User: The target is a bacterial thiamine-binding protein domain-containing protein, possibly just one domain of it, and the binder is a nanobody.

Target: MAVVQISCTPLGEGSGGLSKFVAGCLQLVKESGLNYQLTPMGTILEGELDEIFALVRKMHESPFNAGAHRVSTLIKIDDRRDREHTMERKMRSVEEQLVE

Starting design: QVQLQESGGGLVQPGGSLRLSCAASGFDFSFGIHGWVRQAPGEGREWVSAISSSGKSTYYADSVKGRFTIARDNVKNTLYLLMDSLKSDDTAVYYCARVRGGQRGYPYEYAYWGQGTQVTVSS

The two are predicted to dock like this:
Amino acid sequence: MAVVQISCTPLGEGSGGLSKFVAGCLQLVKESGLNYQLTPMGTILEGELDEIFALVRKMHESPFNAGAHRVSTLIKIDDRRDREHTMERKMRSVEEQLVE
Amino acid sequence: QVQLQESGGGLVQPGGSLRLSCAASGFDFSFGIHGWVRQAPGEGREWVSAISSSGKSTYYADSVKGRFTIARDNVKNTLYLLMDSLKSDDTAVYYCARVRGGQRGYPYEYAYWGQGTQVTVSS
């Protein structure tokens, strides 16, 4: 299981207009089913590395589909393999800790 | 048009087996986490099982672990649940679902699900 920080930045856009690119990427994150956390520095993803790379590839492409001409994407991977990390535990922990 | 269609339910005796199928169409089934949820009469929805997009990681509720097996076929766009050693407590409508990604501080939800298939376990 890996924890990955990703930031997709469309370049050469005007000061107003980035919200559509952010919305498109967030929709992809939600559709992936992966656990995530939004931060000021980007999006933190948790899951199998191959699943995260598939999501990241789509996230990088999303601004181009929305009209961007250049995208800079930063990816930091922290891949921990010394203990089991399961989606079941993650899902139950979040629901248990927070009032839905 | 997004569709998930469950099949394979039925009436079985305790200790019996069933194989549920879920045909997916109208979206990229190979992208995302899918699972099974069940609802017994008069009860809320109970999470049953989930499987990663690659199929490499499988997850089960404690109540079904060791008895149920989830699988997916990304070529045929089909999700499966093999149910063995069925008990009366397994009687429910079973729904195939796509798992919505969850942010810390927010409840997990399912993006969409099918119409369900009835599983009845009775002596």

How does the design sit on the target?

Reply: All structures and binding outcomes here are computed, not measured. Numbering runs sequentially along each chain, without an antibody scheme.

In the binder's CDR1 loop, F31 rests against target helix residues E31, S32, L55 and K58. CDR2 faces an acidic patch: S52, S54 and S57 hydrogen-bond to target E48, S53 bonds to target E51, and K56 forms a salt bridge with target D50. In CDR3, G101 and G102 pair backbone to backbone with target K30 and Y36.

User: Describe the change in predicted affinity from I33W/S53L/P107K.

Reply: Predicted affinity falls. Binder I33 lies against target G33 and M87, while P107 has no stable partner. Leucine cannot make S53's side-chain hydrogen bond to target E51, which may matter, but the mutant has no reliable pose to show the cause.

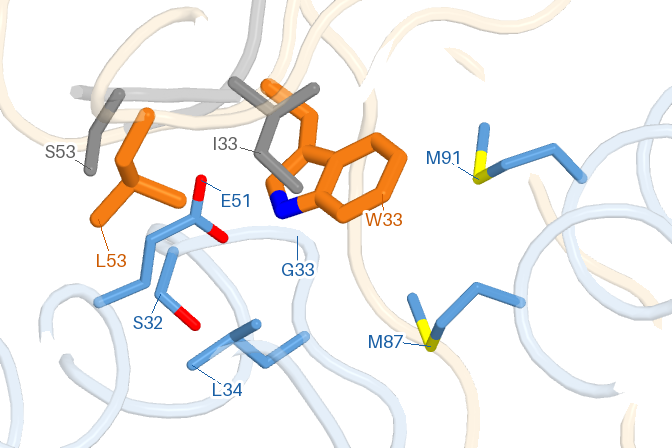
I33W/S53L near target G33, E51 and M87, with old side chains gray, new ones orange and target residues blue. Throughout, dashed lines are the polar contacts of just the one model drawn; the text counts only contacts that most of the models share.

User: True or false: relative to the start, S57R/R98Y/G102I is predicted to favor binding.

Reply: False; it is predicted to disfavor binding strongly. The original residues hydrogen-bond to target E48, E31 and Y36, respectively. The mutant cannot be placed with confidence, so disruption of those bonds is only an inference.

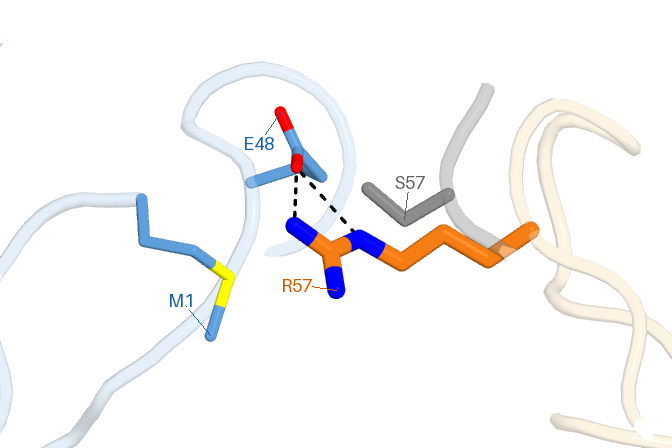
S57R beside target M1 and E48.

User: Does the F31M mutant retain less predicted affinity than the start?

Reply: Yes, it is predicted to retain less. No dependable pose emerges, but flexible methionine may fit against target L55 and K58 less well than a flat aromatic ring.

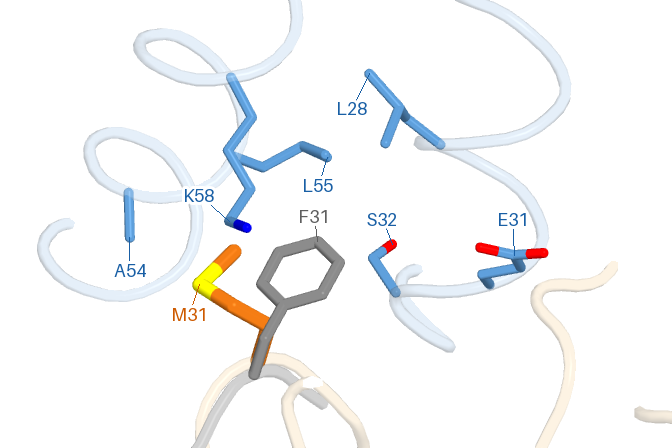
F31M among target E31, S32, L55 and K58.

User: How would modelled binding shift if the binder took on S57T?

Reply: It is expected to stay about the same. Threonine keeps a hydroxyl, and both the backbone and side-chain bonds to target E48 persist. The start remains the best design so far.

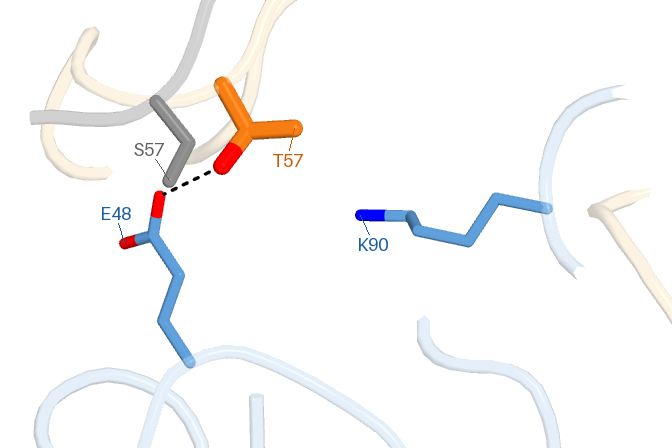
S57T with target E48 and K90.

User: Could I33H/R100L/Q103E cost the binder some of its predicted grip?

Reply: No, the predicted grip tightens, and this becomes the best design so far. Binder H33 still touches target G33 and exchanges contact with M87 for a hydrogen bond to E51. R100L removes a positive charge near target K30, and E103 keeps contact with target Y36 but not L38. The new bond and reduced repulsion may both help, though this mutant cannot separate them.

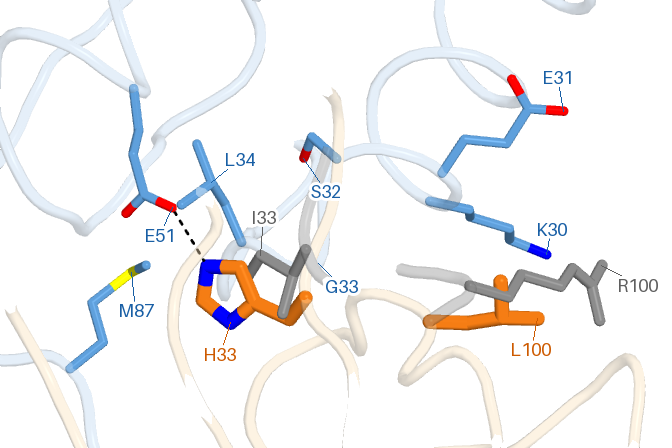
I33H/R100L near target K30, G33 and E51.

User: Building on that design, describe what F31A/S52T/P107L does to predicted affinity.

Reply: Predicted affinity falls sharply. Beforehand, binder F31 sits on the target helices, S52 bonds to target E48, and P107 touches target Q97. Losing the ring is a plausible cause, but the mutant's placement is uncertain.

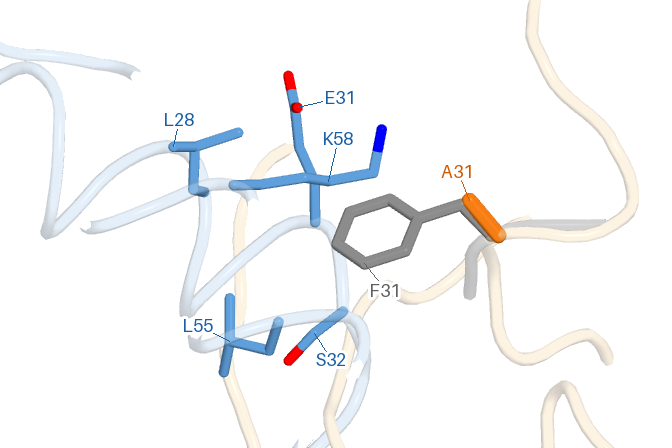
F31A laid onto the earlier pose, beside target E31, L55 and K58.

User: True or false: P107R would improve predicted binding over the best design so far.

Reply: False; predicted binding is essentially unaffected, and the substitution is not kept. Arginine gives up proline's contact with target Q97 and finds no steady replacement. The pose shifts: binder R104 reaches target Q37, while binder H33 loses its packing against target E51, and binder W47 and Y108 leave target M91.

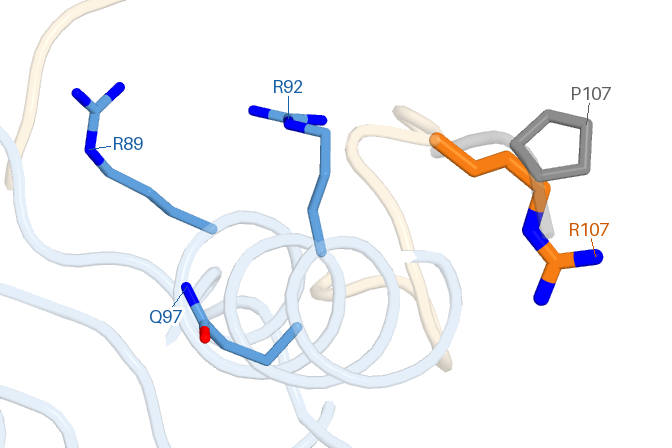
P107R near target R89, R92 and Q97.

User: Is the Y108R mutant expected to retain less affinity than the best design so far?

Reply: No, it is expected to hold more, and Y108R carries forward. The tyrosine leans on target M91, whereas arginine hydrogen-bonds to target N35 and the backbone of G33. Its long reach and hydrogen-bond donors seem to suit these polar groups, even though binder W47 also loses contact with target M91.

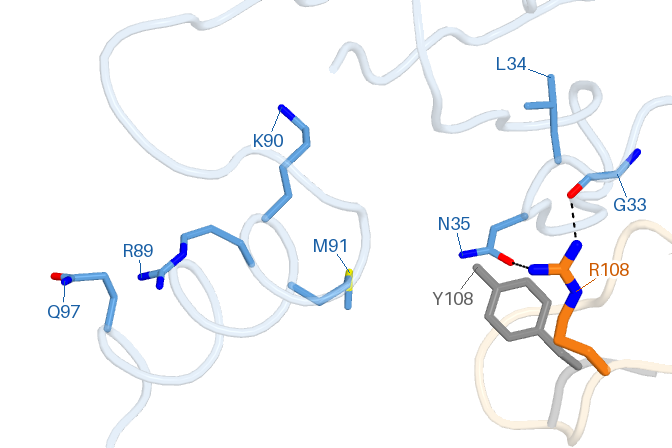
Y108R with target G33, N35 and M91.

User: How would computed binding shift with S52A/S53Q/K56E?

Reply: It is predicted to weaken greatly, with no trustworthy pose. The serines bond to target E48 and E51, while binder K56 by now only grazes E48. Removing both hydroxyls and bringing a negative charge toward an acidic patch could each hurt.

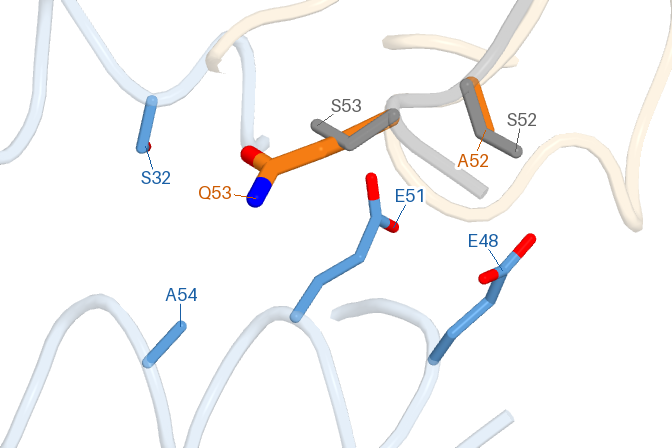
S52A/S53Q laid onto the earlier pose, near target E48 and E51.

User: Could F31Q/G102F/R104L loosen the modelled grip?

Reply: Yes, the modelled grip loosens a great deal. In the best design so far, G102 and R104 both pair with the backbone of target Y36. The substitutions remove the binder's F31 ring and may distort that pairing, but the new arrangement is unresolved.

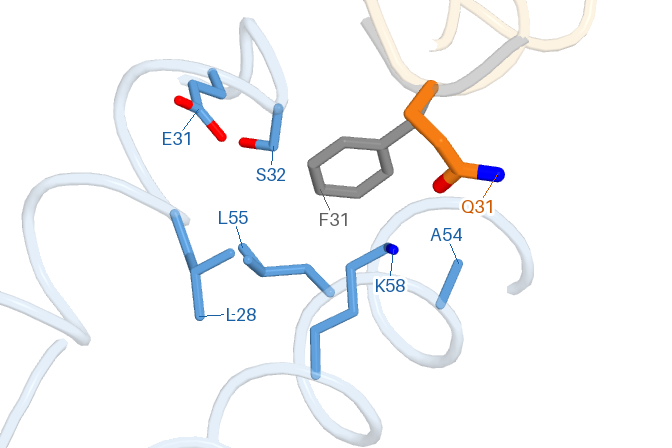
F31Q laid onto the earlier pose, among target S32, L55 and K58.

User: Describe the change in predicted affinity from H33V.

Reply: Predicted affinity falls. Valine still touches target G33 but cannot hydrogen-bond to E51, a likely reason. The bonds from binder S52 to target E48 and binder R104 to target Y36 also vanish, and new contacts with target E48 and L34 apparently do not compensate.

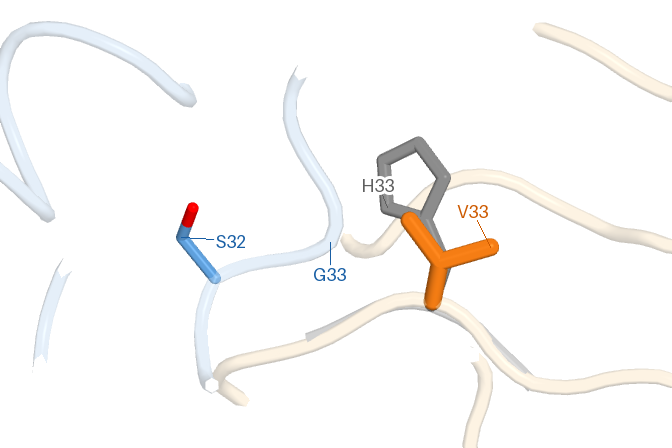
H33V near target S32 and G33, with the old binder laid onto the new pose.

User: True or false: D28Q/S52H/G101L is expected to favor binding.

Reply: False; it is expected to disfavor binding heavily. Beforehand, binder D28 just brushes target K58, S52 bonds to target E48, and G101 pairs with target K30. Leucine might not fit where glycine approaches so closely, though no credible pose is available to check this.

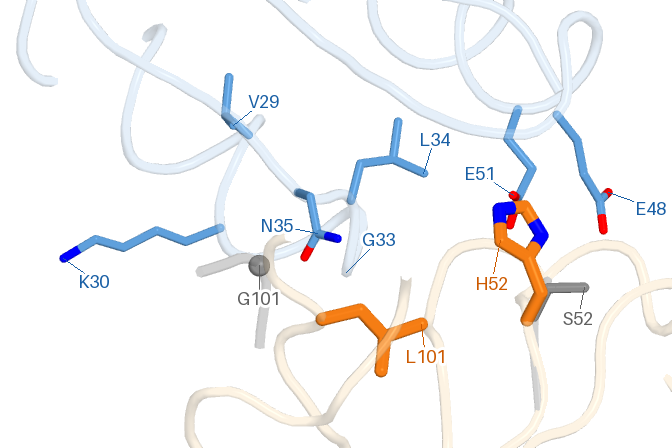
S52H/G101L laid onto the earlier pose, near target K30, E48 and E51.

User: Does S52R/S54Y/S57T retain less predicted affinity than the best design so far?

Reply: No, it holds more in the prediction, and all three substitutions carry forward. The serines all bond to target E48. In the shifted pose, binder R52 lies along target M1 and E48 and forms a salt bridge with E51, Y54 covers target D50 and E51, and T57 keeps a bond to E48. Binder R98 now touches target E31 without bonding to it. Complementary charge and broader packing plausibly explain the gain.

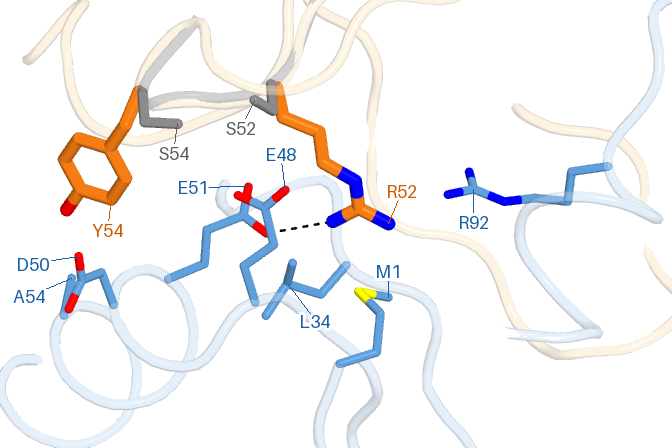
S52R/S54Y near target E48, D50 and E51, with the old binder laid onto the new pose.

User: How would predicted binding shift if this design took on H33T?

Reply: Predicted binding would weaken substantially. Histidine bonds to target E51 and the G33 backbone, whereas threonine hardly reaches target S32 and G33. Binder S53 also loses its bonds to E51, although CDR3 gains links to target L34 and E46. Polarity without reach appears insufficient.

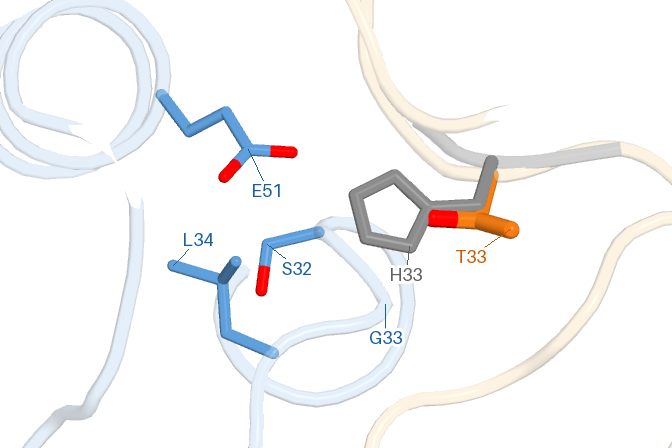
H33T beside target S32, G33 and E51.

User: Could D28E cost the binder some of its computed grip?

Reply: No, the computed grip stays much as before. Either acid forms a salt bridge with target K58, so the extra length seems to add little. The binder keeps D28.

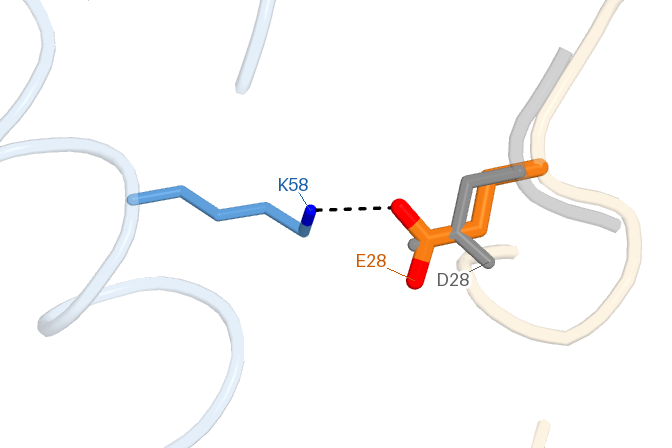
D28E with target K58.

User: Describe how predicted affinity responds to Y54T/Y59D/R98F.

Reply: Predicted affinity drops steeply. Binder T54 gains a bond to target E48 and still touches E51, but leaves D50. Binder Y59 and R98 rest against target R89 and E31, while their replacements make no lasting contact. The combined loss of packing may be responsible.

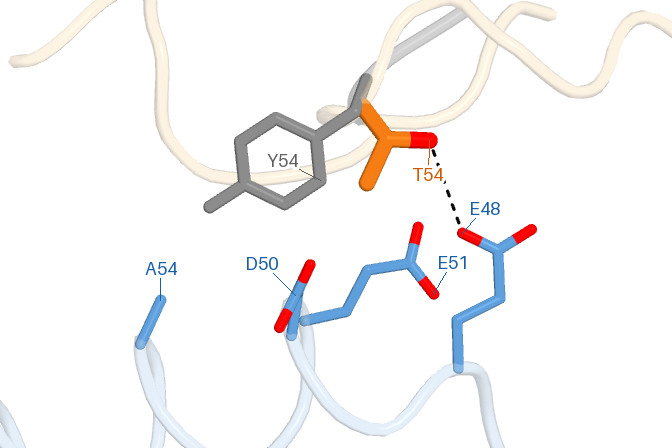
Y54T near target E48, D50 and E51.

User: True or false: F31Y/R98N/L100I would favor binding in the model.

Reply: False; modelled binding is far weaker, and the pose is unclear. Beforehand, binder F31 nestles against the target helices, R98 touches target E31, and L100 makes only glancing contact. Tyrosine's hydroxyl or asparagine's shorter reach could be at fault, but neither is isolated.

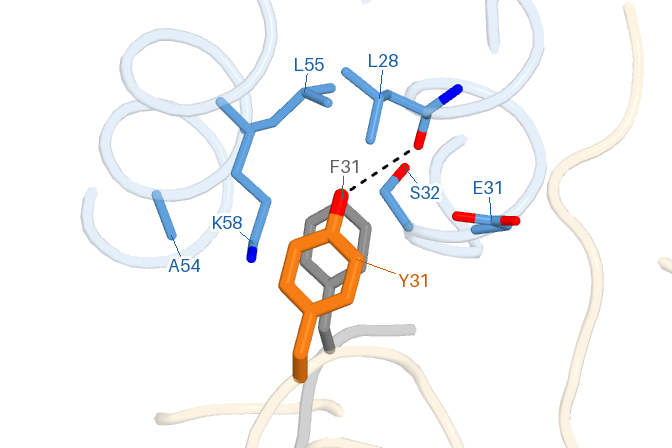
F31Y among target E31, A54, L55 and K58.

User: Does G32T/T57I/Y110L retain less computed affinity than the best design so far?

Reply: Yes, its computed affinity is much lower. Binder I57 touches target E48 but cannot make threonine's hydrogen bond. Binder position 32 stays marginal, and L110 loses tyrosine's faint contact with target L98 and V99. Binder R52 and S53 also lose some packing, so a disturbed CDR2 may outweigh new bonds to target E31 and L34.

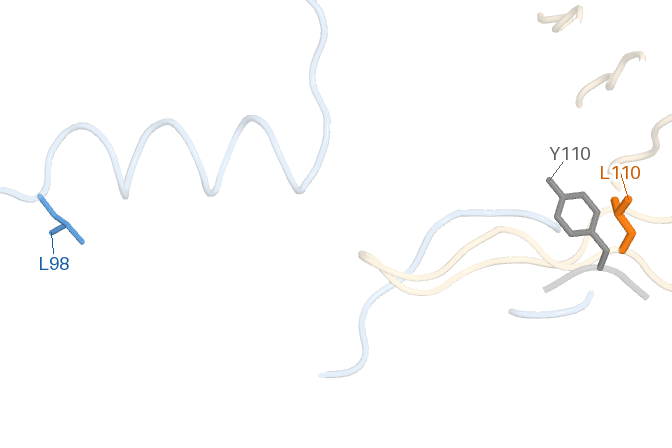
Y110L beside target L98.

User: How would modelled binding shift with Y54R/V99L/E103Y?

Reply: It is expected to weaken. Binder R54 touches target D50 without a salt bridge, and both it and S53 lose packing against target E51. Binder position 99 remains peripheral, while Y103 extends contact from target Y36 to Q37 and L38. That added surface may not repay the losses at E51.

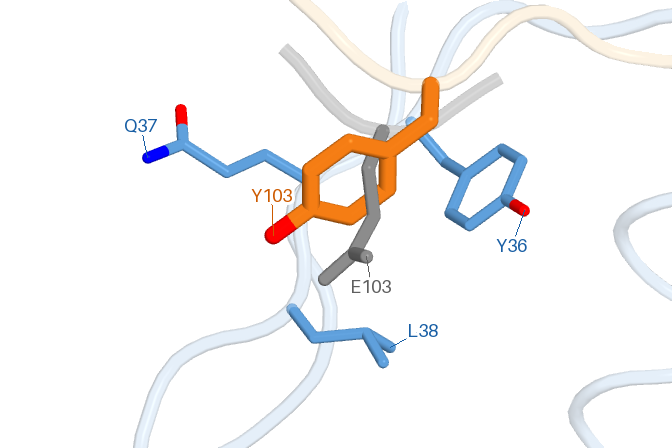
E103Y with target Y36, Q37 and L38.

User: Which design comes out best overall?

Reply: It carries I33H/S52R/S54Y/S57T/R100L/Q103E/Y108R. It is predicted to bind far better than the start, with moderate confidence in its interface.

Final design: QVQLQESGGGLVQPGGSLRLSCAASGFDFSFGHHGWVRQAPGEGREWVSAIRSYGKTTYYADSVKGRFTIARDNVKNTLYLLMDSLKSDDTAVYYCARVLGGERGYPREYAYWGQGTQVTVSS

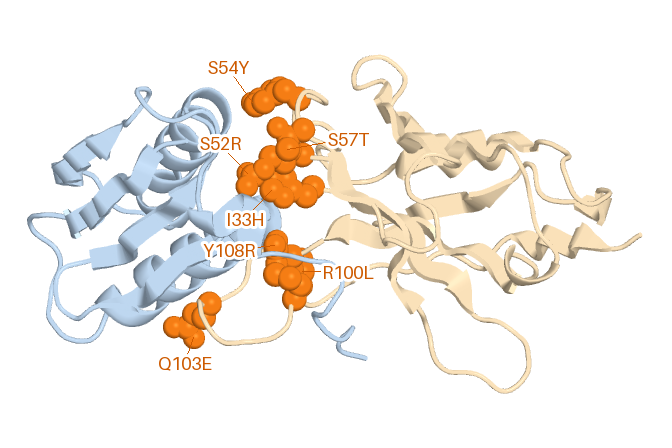
The final complex, with the target pale blue, the binder pale orange and side chains that differ from the start as orange spheres.

User: What does this target want from a binder?

Reply: The predictions favor phenylalanine at binder position 31 against the target helices, histidine at 33 reaching target G33 and E51, and arginine at 108 bonding to the target's G33 backbone. Single substitutions support each choice.

At the target's acidic E48, D50 and E51, they favor binder R52 for charge, Y54 for packing, and small hydroxyl side chains at 53 and 57. They also lean toward keeping binder Y59 and R98, glycines at 101 and 102 for backbone pairing, and a neutral residue at 100 near target K30. These preferences are less certain because they rest mostly on combined substitutions.

The predictions tolerate either acid at binder position 28, and serine or threonine at 57. They argue against replacing F31, shortening H33, adding bulk at the paired glycines, or giving up contacts with target E51 to gain others elsewhere.